# Fitting a minibinder to the helices and strand of an HTH-like domain

This site asks one small protein to deal with several kinds of chemistry. Its helices mix leucines and a tyrosine with lysines, a short strand presents backbone hydrogen-bonding groups, and the flanking loops carry charges of both signs. The target is a bacterial HTH-like domain-containing protein, and the design is an 85-residue minibinder.

Target sequence: MTINELGTALGNLYHNAQEGEAVAMIHLFGIKYAKEIKEGRYNKKEIAKAAKMPESYGTEISKGVKLAQYVTVKEKIR

Starting design: MSSEEEEEEEDEEEIIEMARILMSILAELMGSSSELKELFEKYGIPYSDPEKSLDFVLKELGIEVKHPKFLRVVVNYWKEWLKSQ

The two are predicted to dock like this:
């Protein structure tokens, strides 16, 4: 996946999140797309920027990518 | 980047940190979702039964835990979260 495709996927999850659940959606994104993010060697801050989100959310994406060592998320989140 | 990957024998600190993050995900979704609480009550899943309630929530969210040691730590955090409710 390209960085723009990753940014679109993240933006859809984040911007459609219910109030109070937005950070959880960022973490779930990181779990779901961990393989693609690692293979592309993308900077997580740049993924957040591509999603039209503050670059500081790159930290939250990284948490989700690490979580993918321990959990999987089904194709449909929620 | 790959040269800084953690060794297996250092997993316990990462397991604890990652379990806290999964717990934060669950707490956010439980704190803002009355639908899950209604489902617990509908299906007779007691909040005081941490293994059953955690399994139900993970299945509803489509999350599968693939690491038994990690799951054990998550169950402990989930027990504490339920006590605080």
């Amino acid at each position: 996946m390209t960085i723009n495709e990753l940014g679109t996927a993240l933006g859809n999850l984040y911007h459609n999140a219910q109030e109070g659940e937005a950070v959880a959606m960022i973490h779930l994104f990181g779990i779901k797309y961990a393989k693609e993010i690692k293979e592309g060697r993308y900077n997580k801050k740049e993924i957040a920027k591509a999603a039209k989100m503050p670059e500081s959310y790159g930290t939250e994406i990284s948490k989700g990518v690490k979580l993918a060592q321990y959990v999987t998320v089904k194709e449909k989140i929620r | 980047m790959s040269s800084e990957e953690e060794e297996e024998e250092e997993d316990e600190e990462e397991i604890i940190e990652m379990a806290r993050i999964l717990m934060s995900i669950l707490a956010e979704l439980m704190g803002s979702s009355s639908e899950l609480k209604e489902l617990f009550e509908k299906y007779g899943i007691p909040y005081s039964d941490p293994e059953k309630s955690l399994d139900f929530v993970l299945k509803e969210l489509g999350i599968e835990v693939k690491h038994p040691k990690f799951l054990r730590v998550v169950v402990n955090y989930w027990k504490e979260w339920l006590k605080s409710q």

Every structure and binding verdict here is computed, not measured. Each mutant is made from the template, meaning the best design so far, and all replacements are in the binder.

## Around target Leu67 and Tyr70

The first mutant changes methionine 18 to isoleucine, glutamate 64 to arginine and phenylalanine 70 to tyrosine. Versus the template, it is predicted to be much the weaker binder. Binder positions 18 and 64 keep their partners, but where binder Phe70 lies against target Leu67, Tyr70 and Val71, the new tyrosine reaches only target Tyr70. Its hydroxyl may suit that nonpolar patch poorly, though the other replacements could share the blame.

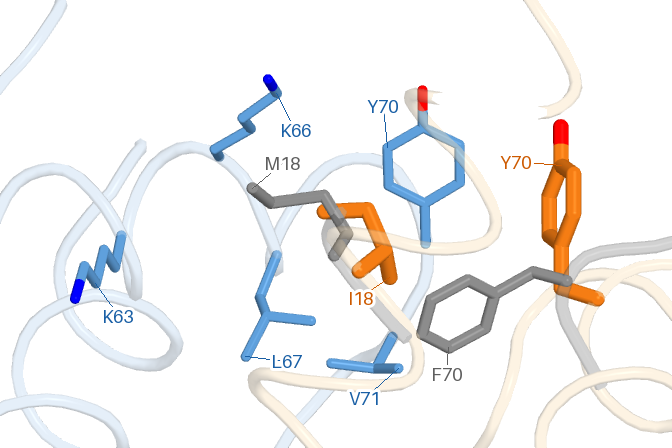
Methionine 18 to isoleucine and phenylalanine 70 to tyrosine near target Leu67, Tyr70 and Val71, with old side chains gray, new ones orange and target residues blue. Only one of the repeated predictions is pictured each time, with dashes for its possible hydrogen bonds; the description keeps to bonds found in a majority of the models.

Change aspartate 11 to glutamate, isoleucine 21 to valine and proline 68 to lysine, and the modelled binder ends up stronger. Binder Val21 meets target His27, Lys63 and Leu67 just as isoleucine does, while positions 11 and 68 make no lasting contact. Binder Leu22 now reaches target Leu67 and binder Glu14 reaches target Lys66, so perhaps the smaller valine lets the first helix settle more comfortably. All three replacements pass into the template.

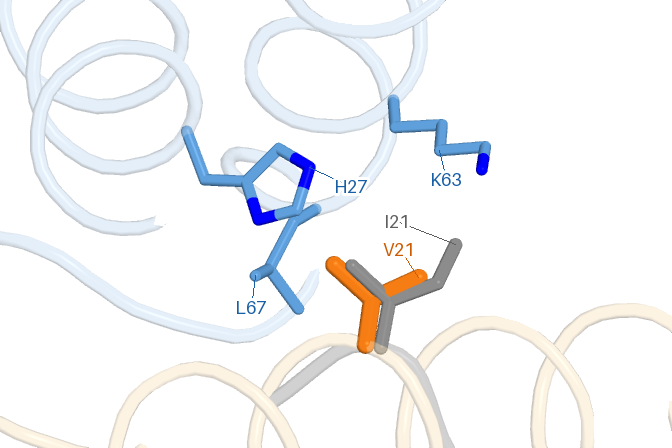
Isoleucine 21 to valine beside target His27, Lys63 and Leu67.

For glutamate 14 to leucine, serine 24 to alanine and histidine 67 to asparagine, predicted affinity shows no real departure from the template, which is retained. Binder Leu14 and Asn67 both still touch target Tyr70. Leucine cannot make the glutamate's hydrogen bond to that residue, which suggests the bond is dispensable.

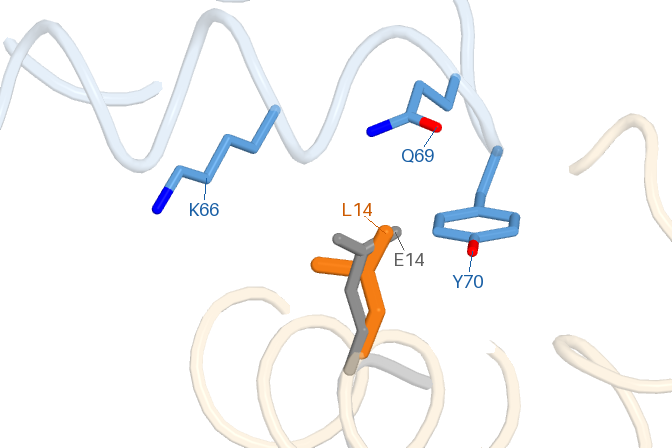
Glutamate 14 to leucine with target Lys66, Gln69 and Tyr70.

## The strand pairing and the long helix

With glutamate 28 to leucine, glycine 62 to leucine and lysine 66 to glutamate applied, binding is expected to fall sharply. Binder Lys66 lies along target residues 69 to 72 and hydrogen-bonds to the backbone of target Ala68 and Tyr70, whereas glutamate only grazes that tyrosine. Binder Leu28 also gives up a hydrogen bond to the backbone of target Ala24. Either loss could matter.

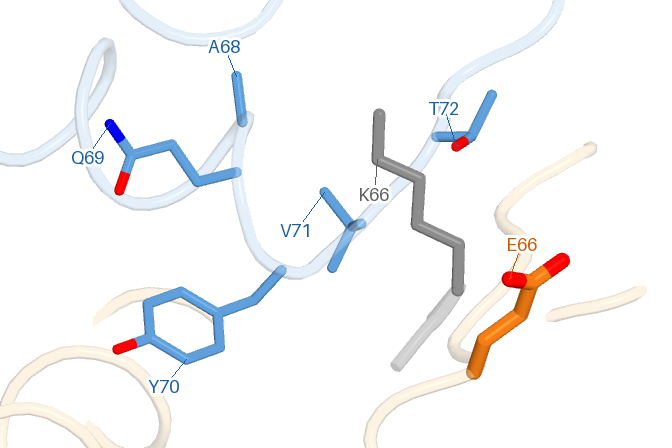
Lysine 66 to glutamate alongside target Ala68 through Thr72.

Against the template, the mutant carrying leucine 29 to histidine, serine 33 to proline and phenylalanine 70 to asparagine is computed to bind far more weakly. It cannot be placed reliably on the target, so there are no new contacts to read. Plausibly, polar side chains are poor substitutes for binder Leu29 against target Glu21 and Ala24, and for binder Phe70 on its nonpolar patch.

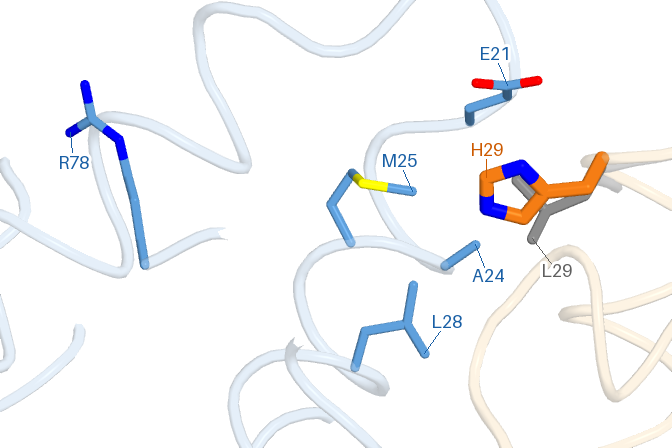
Leucine 29 to histidine with target Glu21, Ala24 and Met25.

Take methionine 18 to tryptophan, glycine 62 to tryptophan and glutamate 64 to tyrosine, and the prediction is a much weaker binder. The backbone hydrogen bonds to target Thr72 and Lys74 survive. Binder Trp18 keeps methionine's partners, target Lys66, Leu67 and Tyr70, and adds target Lys63, but binder Glu14 loses its hold. The rigid indole may crowd a space that flexible methionine fits.

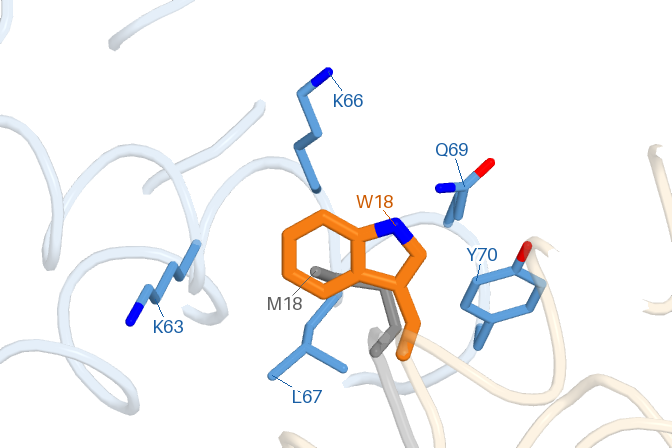
Methionine 18 to tryptophan among target Lys63, Lys66, Leu67 and Tyr70.

The computed affinity for isoleucine 25 to glutamine, serine 32 to tyrosine and valine 65 to isoleucine is a steep decline from the template. Binder Ile25 rests on target Ala24, His27 and Leu28; glutamine gains a hydrogen bond to the target backbone but leaves that leucine. Binder Tyr32 loses serine's hydrogen bond to target Glu21, and binder Val21 parts from target His27 and Leu67. The helix seems less well seated overall.

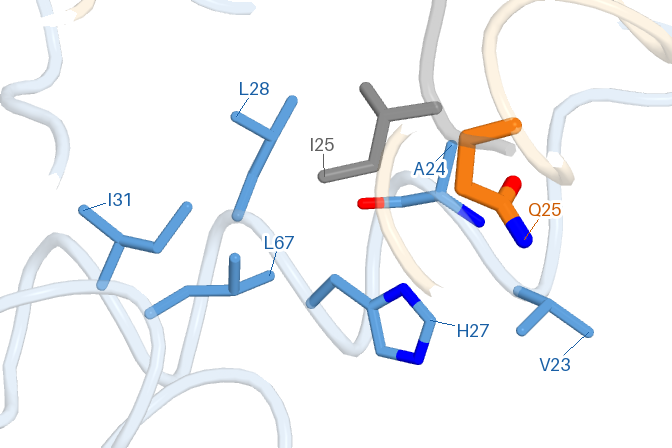
Isoleucine 25 to glutamine facing target Val23, Ala24, His27 and Leu28.

With glutamate 14 to asparagine, glutamate 28 to glutamine and phenylalanine 56 to alanine in place, predicted binding is maintained, and the template stays. The amides preserve the acids' hydrogen bonds, binder Asn14 to target Tyr70 and binder Gln28 to the backbone of target Ala24, so neither position appears to need a charge. Binder position 56 has no stable target contact in either form.

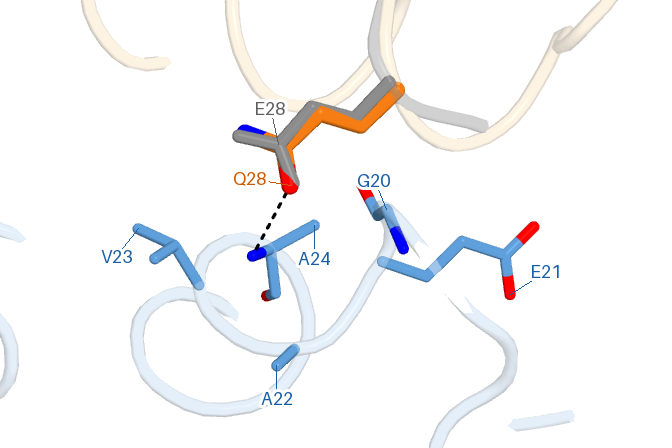
Glutamate 28 to glutamine next to target Gly20 through Ala24.

Compared with the template, methionine 18 to histidine, leucine 29 to methionine and glycine 62 to aspartate give a weaker modelled binder. Binder Met29 extends to target Met25 and Arg78, and binder Asp62 adds a hydrogen bond to the backbone of target Glu75. Binder His18 keeps its neighbours, but binder Glu14 comes off target Lys66 and Tyr70. A polar ring at position 18 may cost more than the added contacts return.

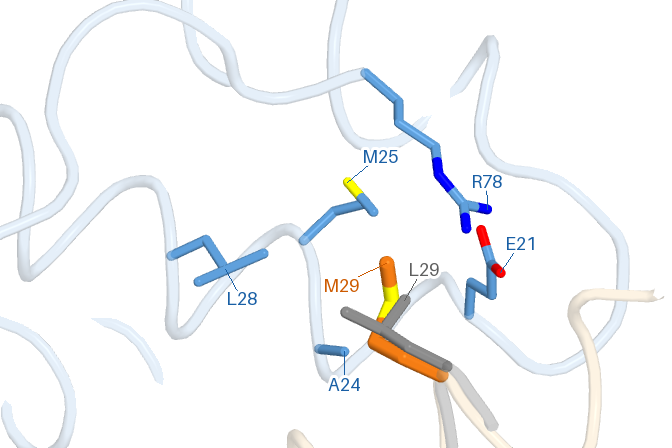
Leucine 29 to methionine with target Glu21, Ala24, Met25 and Arg78.

Switch methionine 18 to alanine and phenylalanine 70 to methionine, and the binder is expected to end up weaker. Binder Ala18 falls short of target Lys66 and Leu67, keeping only target Tyr70. Binder Met70 touches the same residues as phenylalanine but lacks its broad, flat face. Thinner hydrophobic cover over target Leu67 is a reasonable explanation.

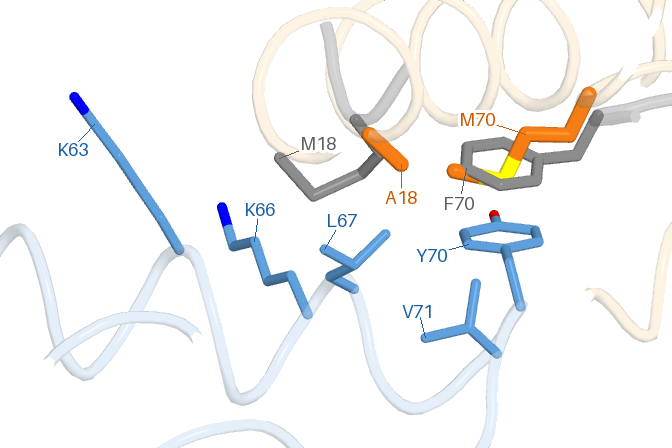
Methionine 18 to alanine and phenylalanine 70 to methionine around target Lys66, Leu67, Tyr70 and Val71.

## From the helical face to the charged rim

For isoleucine 15 to arginine, glutamate 28 to methionine and leucine 29 to tryptophan, predicted affinity drops far below the template's. Binder Arg15 only brushes target Tyr70, where isoleucine sits against it, and binder Met28 cannot keep the hydrogen bond to target Ala24. Binder Trp29 leaves target Glu21 and Ala24 for Ile77, as though too large for the leucine's place.

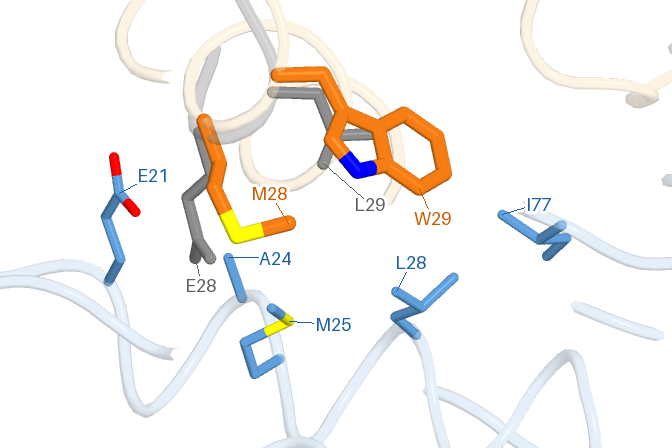
Glutamate 28 to methionine and leucine 29 to tryptophan near target Glu21, Ala24, Met25 and Ile77, with the old binder laid onto the new pose.

With isoleucine 15 to methionine and serine 33 to aspartate applied, computed binding holds about level, and neither is carried forward. Binder Met15 preserves the nonpolar contact with target Tyr70. Binder Asp33 forms a salt bridge with target Arg78, which serine scarcely reaches, while binder Glu14 trades target Lys66 and Tyr70 for Gln69. The new ion pair may only just repay the cost of shedding its water.

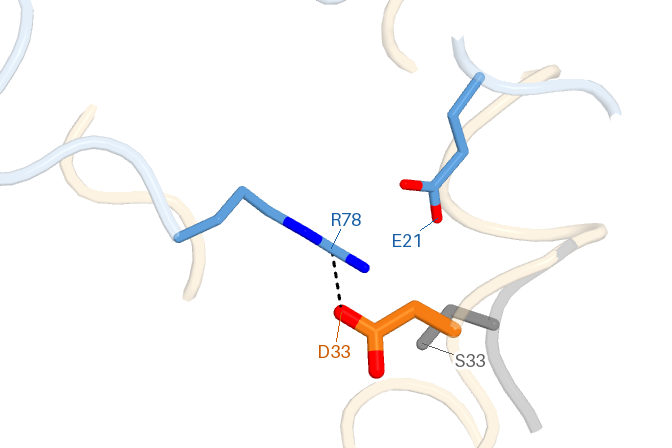
Serine 33 to aspartate with target Glu21 and Arg78.

Relative to the template, the mutant with isoleucine 25 to valine, isoleucine 63 to leucine and phenylalanine 70 to leucine is predicted to be weaker. Binder Val25 retains its partners, but binder Leu63 exchanges a steady contact with target Val71 for glancing ones, and binder Leu70 loses target Leu67 and Val71. All three remain hydrophobic, so shape and reach evidently count too.

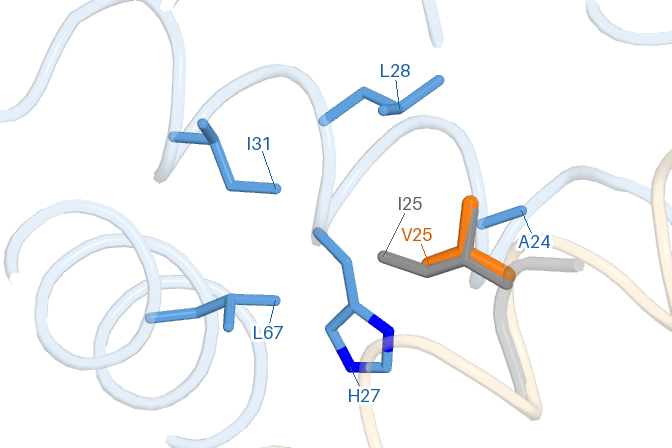
Isoleucine 25 to valine opposite target Ala24, His27 and Leu28.

Turn serine 33 to arginine and proline 46 to lysine, and the modelled binder comes out stronger. Where serine hardly engages, binder Arg33 makes a salt bridge to target Glu21 and a hydrogen bond to the backbone of target Arg78, which apparently outweigh the nearness of the two positive charges. Binder Lys46 has no steady contact, although an indirect contribution is possible. Both replacements join the template.

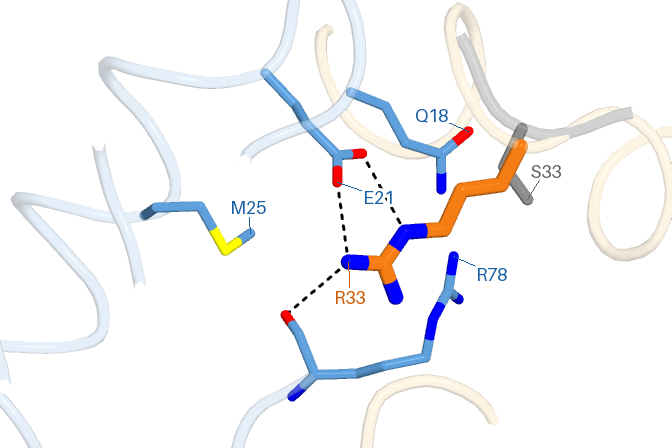
Serine 33 to arginine among target Gln18, Glu21, Met25 and Arg78.

## The strand's flanks and the surface near target Tyr70

The expected affinity for glutamate 28 to aspartate, glycine 62 to tryptophan and valine 65 to methionine is about that of the template, which stands. The shorter binder Asp28 loses the hydrogen bond to target Ala24, and binder position 65 remains marginal. Binder Trp62 keeps the backbone bond to target Lys74 and spreads over target Glu75, Lys76 and Arg78. Gain and loss may cancel, or both may be small.

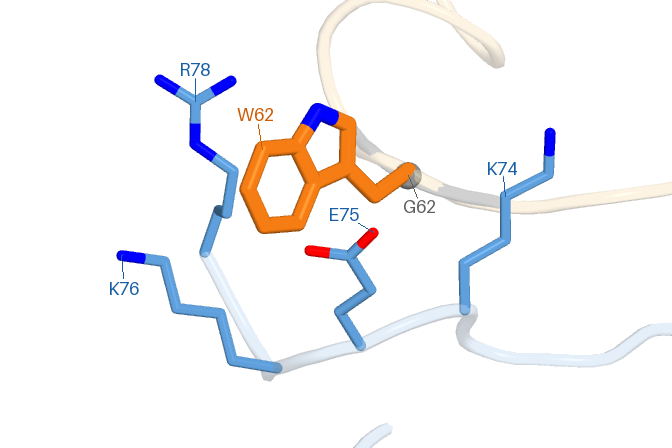
Glycine 62 to tryptophan by target Lys74, Glu75, Lys76 and Arg78.

With leucine 22 to tyrosine, arginine 33 to glutamine and glutamate 64 to tyrosine introduced, predicted binding is reduced. Binder Gln33 forfeits arginine's salt bridge and hydrogen bond, and binder Tyr22 moves from target Leu67 to Val71. Binder Tyr64 adds contact with target Thr72 and Lys74 without rescuing the mutant. This fits a useful role for the arginine but does not isolate it.

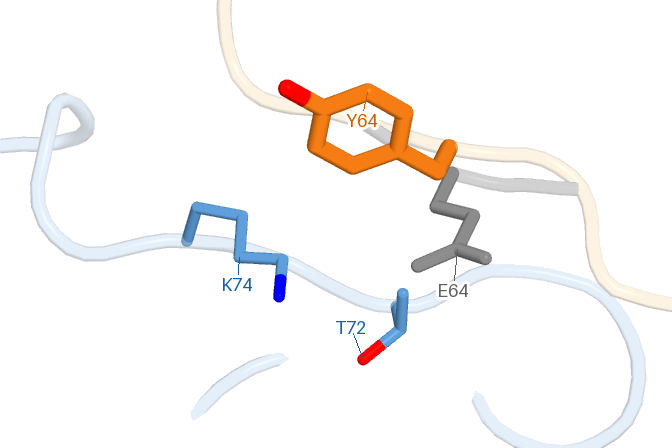
Glutamate 64 to tyrosine beside target Thr72 and Lys74.

Versus the template, glutamate 14 to lysine with leucine 22 to isoleucine is computed to make about as good a binder, and the template is kept. Binder Ile22 still meets target Leu67. Binder Lys14 loses the hydrogen bond to target Tyr70 while binder Glu11 picks one up, which again suggests that position 14 is permissive.

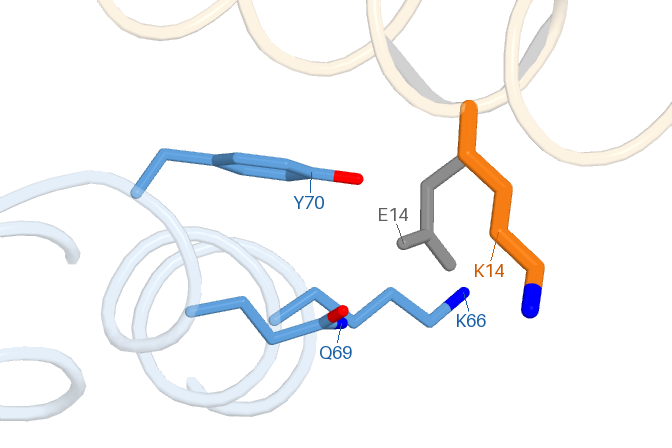
Glutamate 14 to lysine near target Lys66, Gln69 and Tyr70.

## The interface as a whole

The best design carries aspartate 11 to glutamate, isoleucine 21 to valine, serine 33 to arginine, proline 46 to lysine and proline 68 to lysine. It is predicted to bind better than the starting design, with a confidently modelled interface.

Final design: MSSEEEEEEEEEEEIIEMARVLMSILAELMGSRSELKELFEKYGIKYSDPEKSLDFVLKELGIEVKHKKFLRVVVNYWKEWLKSQ

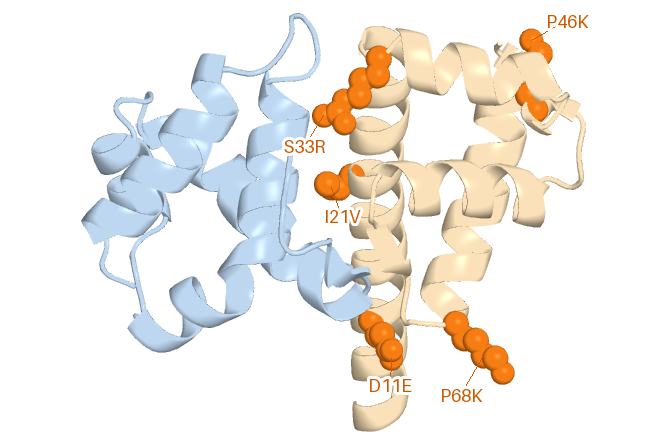
The final complex, with the target pale blue, the binder pale orange and side chains that differ from the start as orange spheres.

Because replacements always come in groups, the preference at any one position is an inference. The predictions favor a hydrophobic stripe on the binder's first helix, made of Ile15, Met18, Val21, Leu22, Ile25 and Leu29, running from target Tyr70 and Leu67 to target Ala24. Binder Phe70 and Ile63 extend that cover to target Val71. Every mutant that replaces binder Met18, Ile25, Leu29 or Phe70 is predicted to be weaker, whereas methionine at 15 and isoleucine at 22 are tolerated.

Beside that core, the predictions favor backbone pairing of binder residues 62, 64 and 66 with target Lys74, Thr72 and Tyr70. Binder Glu64 and Lys66 are safest left alone, while position 62 can accept tryptophan. At the rim they favor arginine at binder position 33, long enough to reach both target Glu21 and the backbone of target Arg78, along with serine at binder position 32 and a polar side chain at 28. Binder position 14 can vary widely. The things to avoid are polar groups or bulkier rings in the hydrophobic core, and side chains too short to keep their partners there, since added contacts around the edges repeatedly fail to rescue predicted binding in such mutants.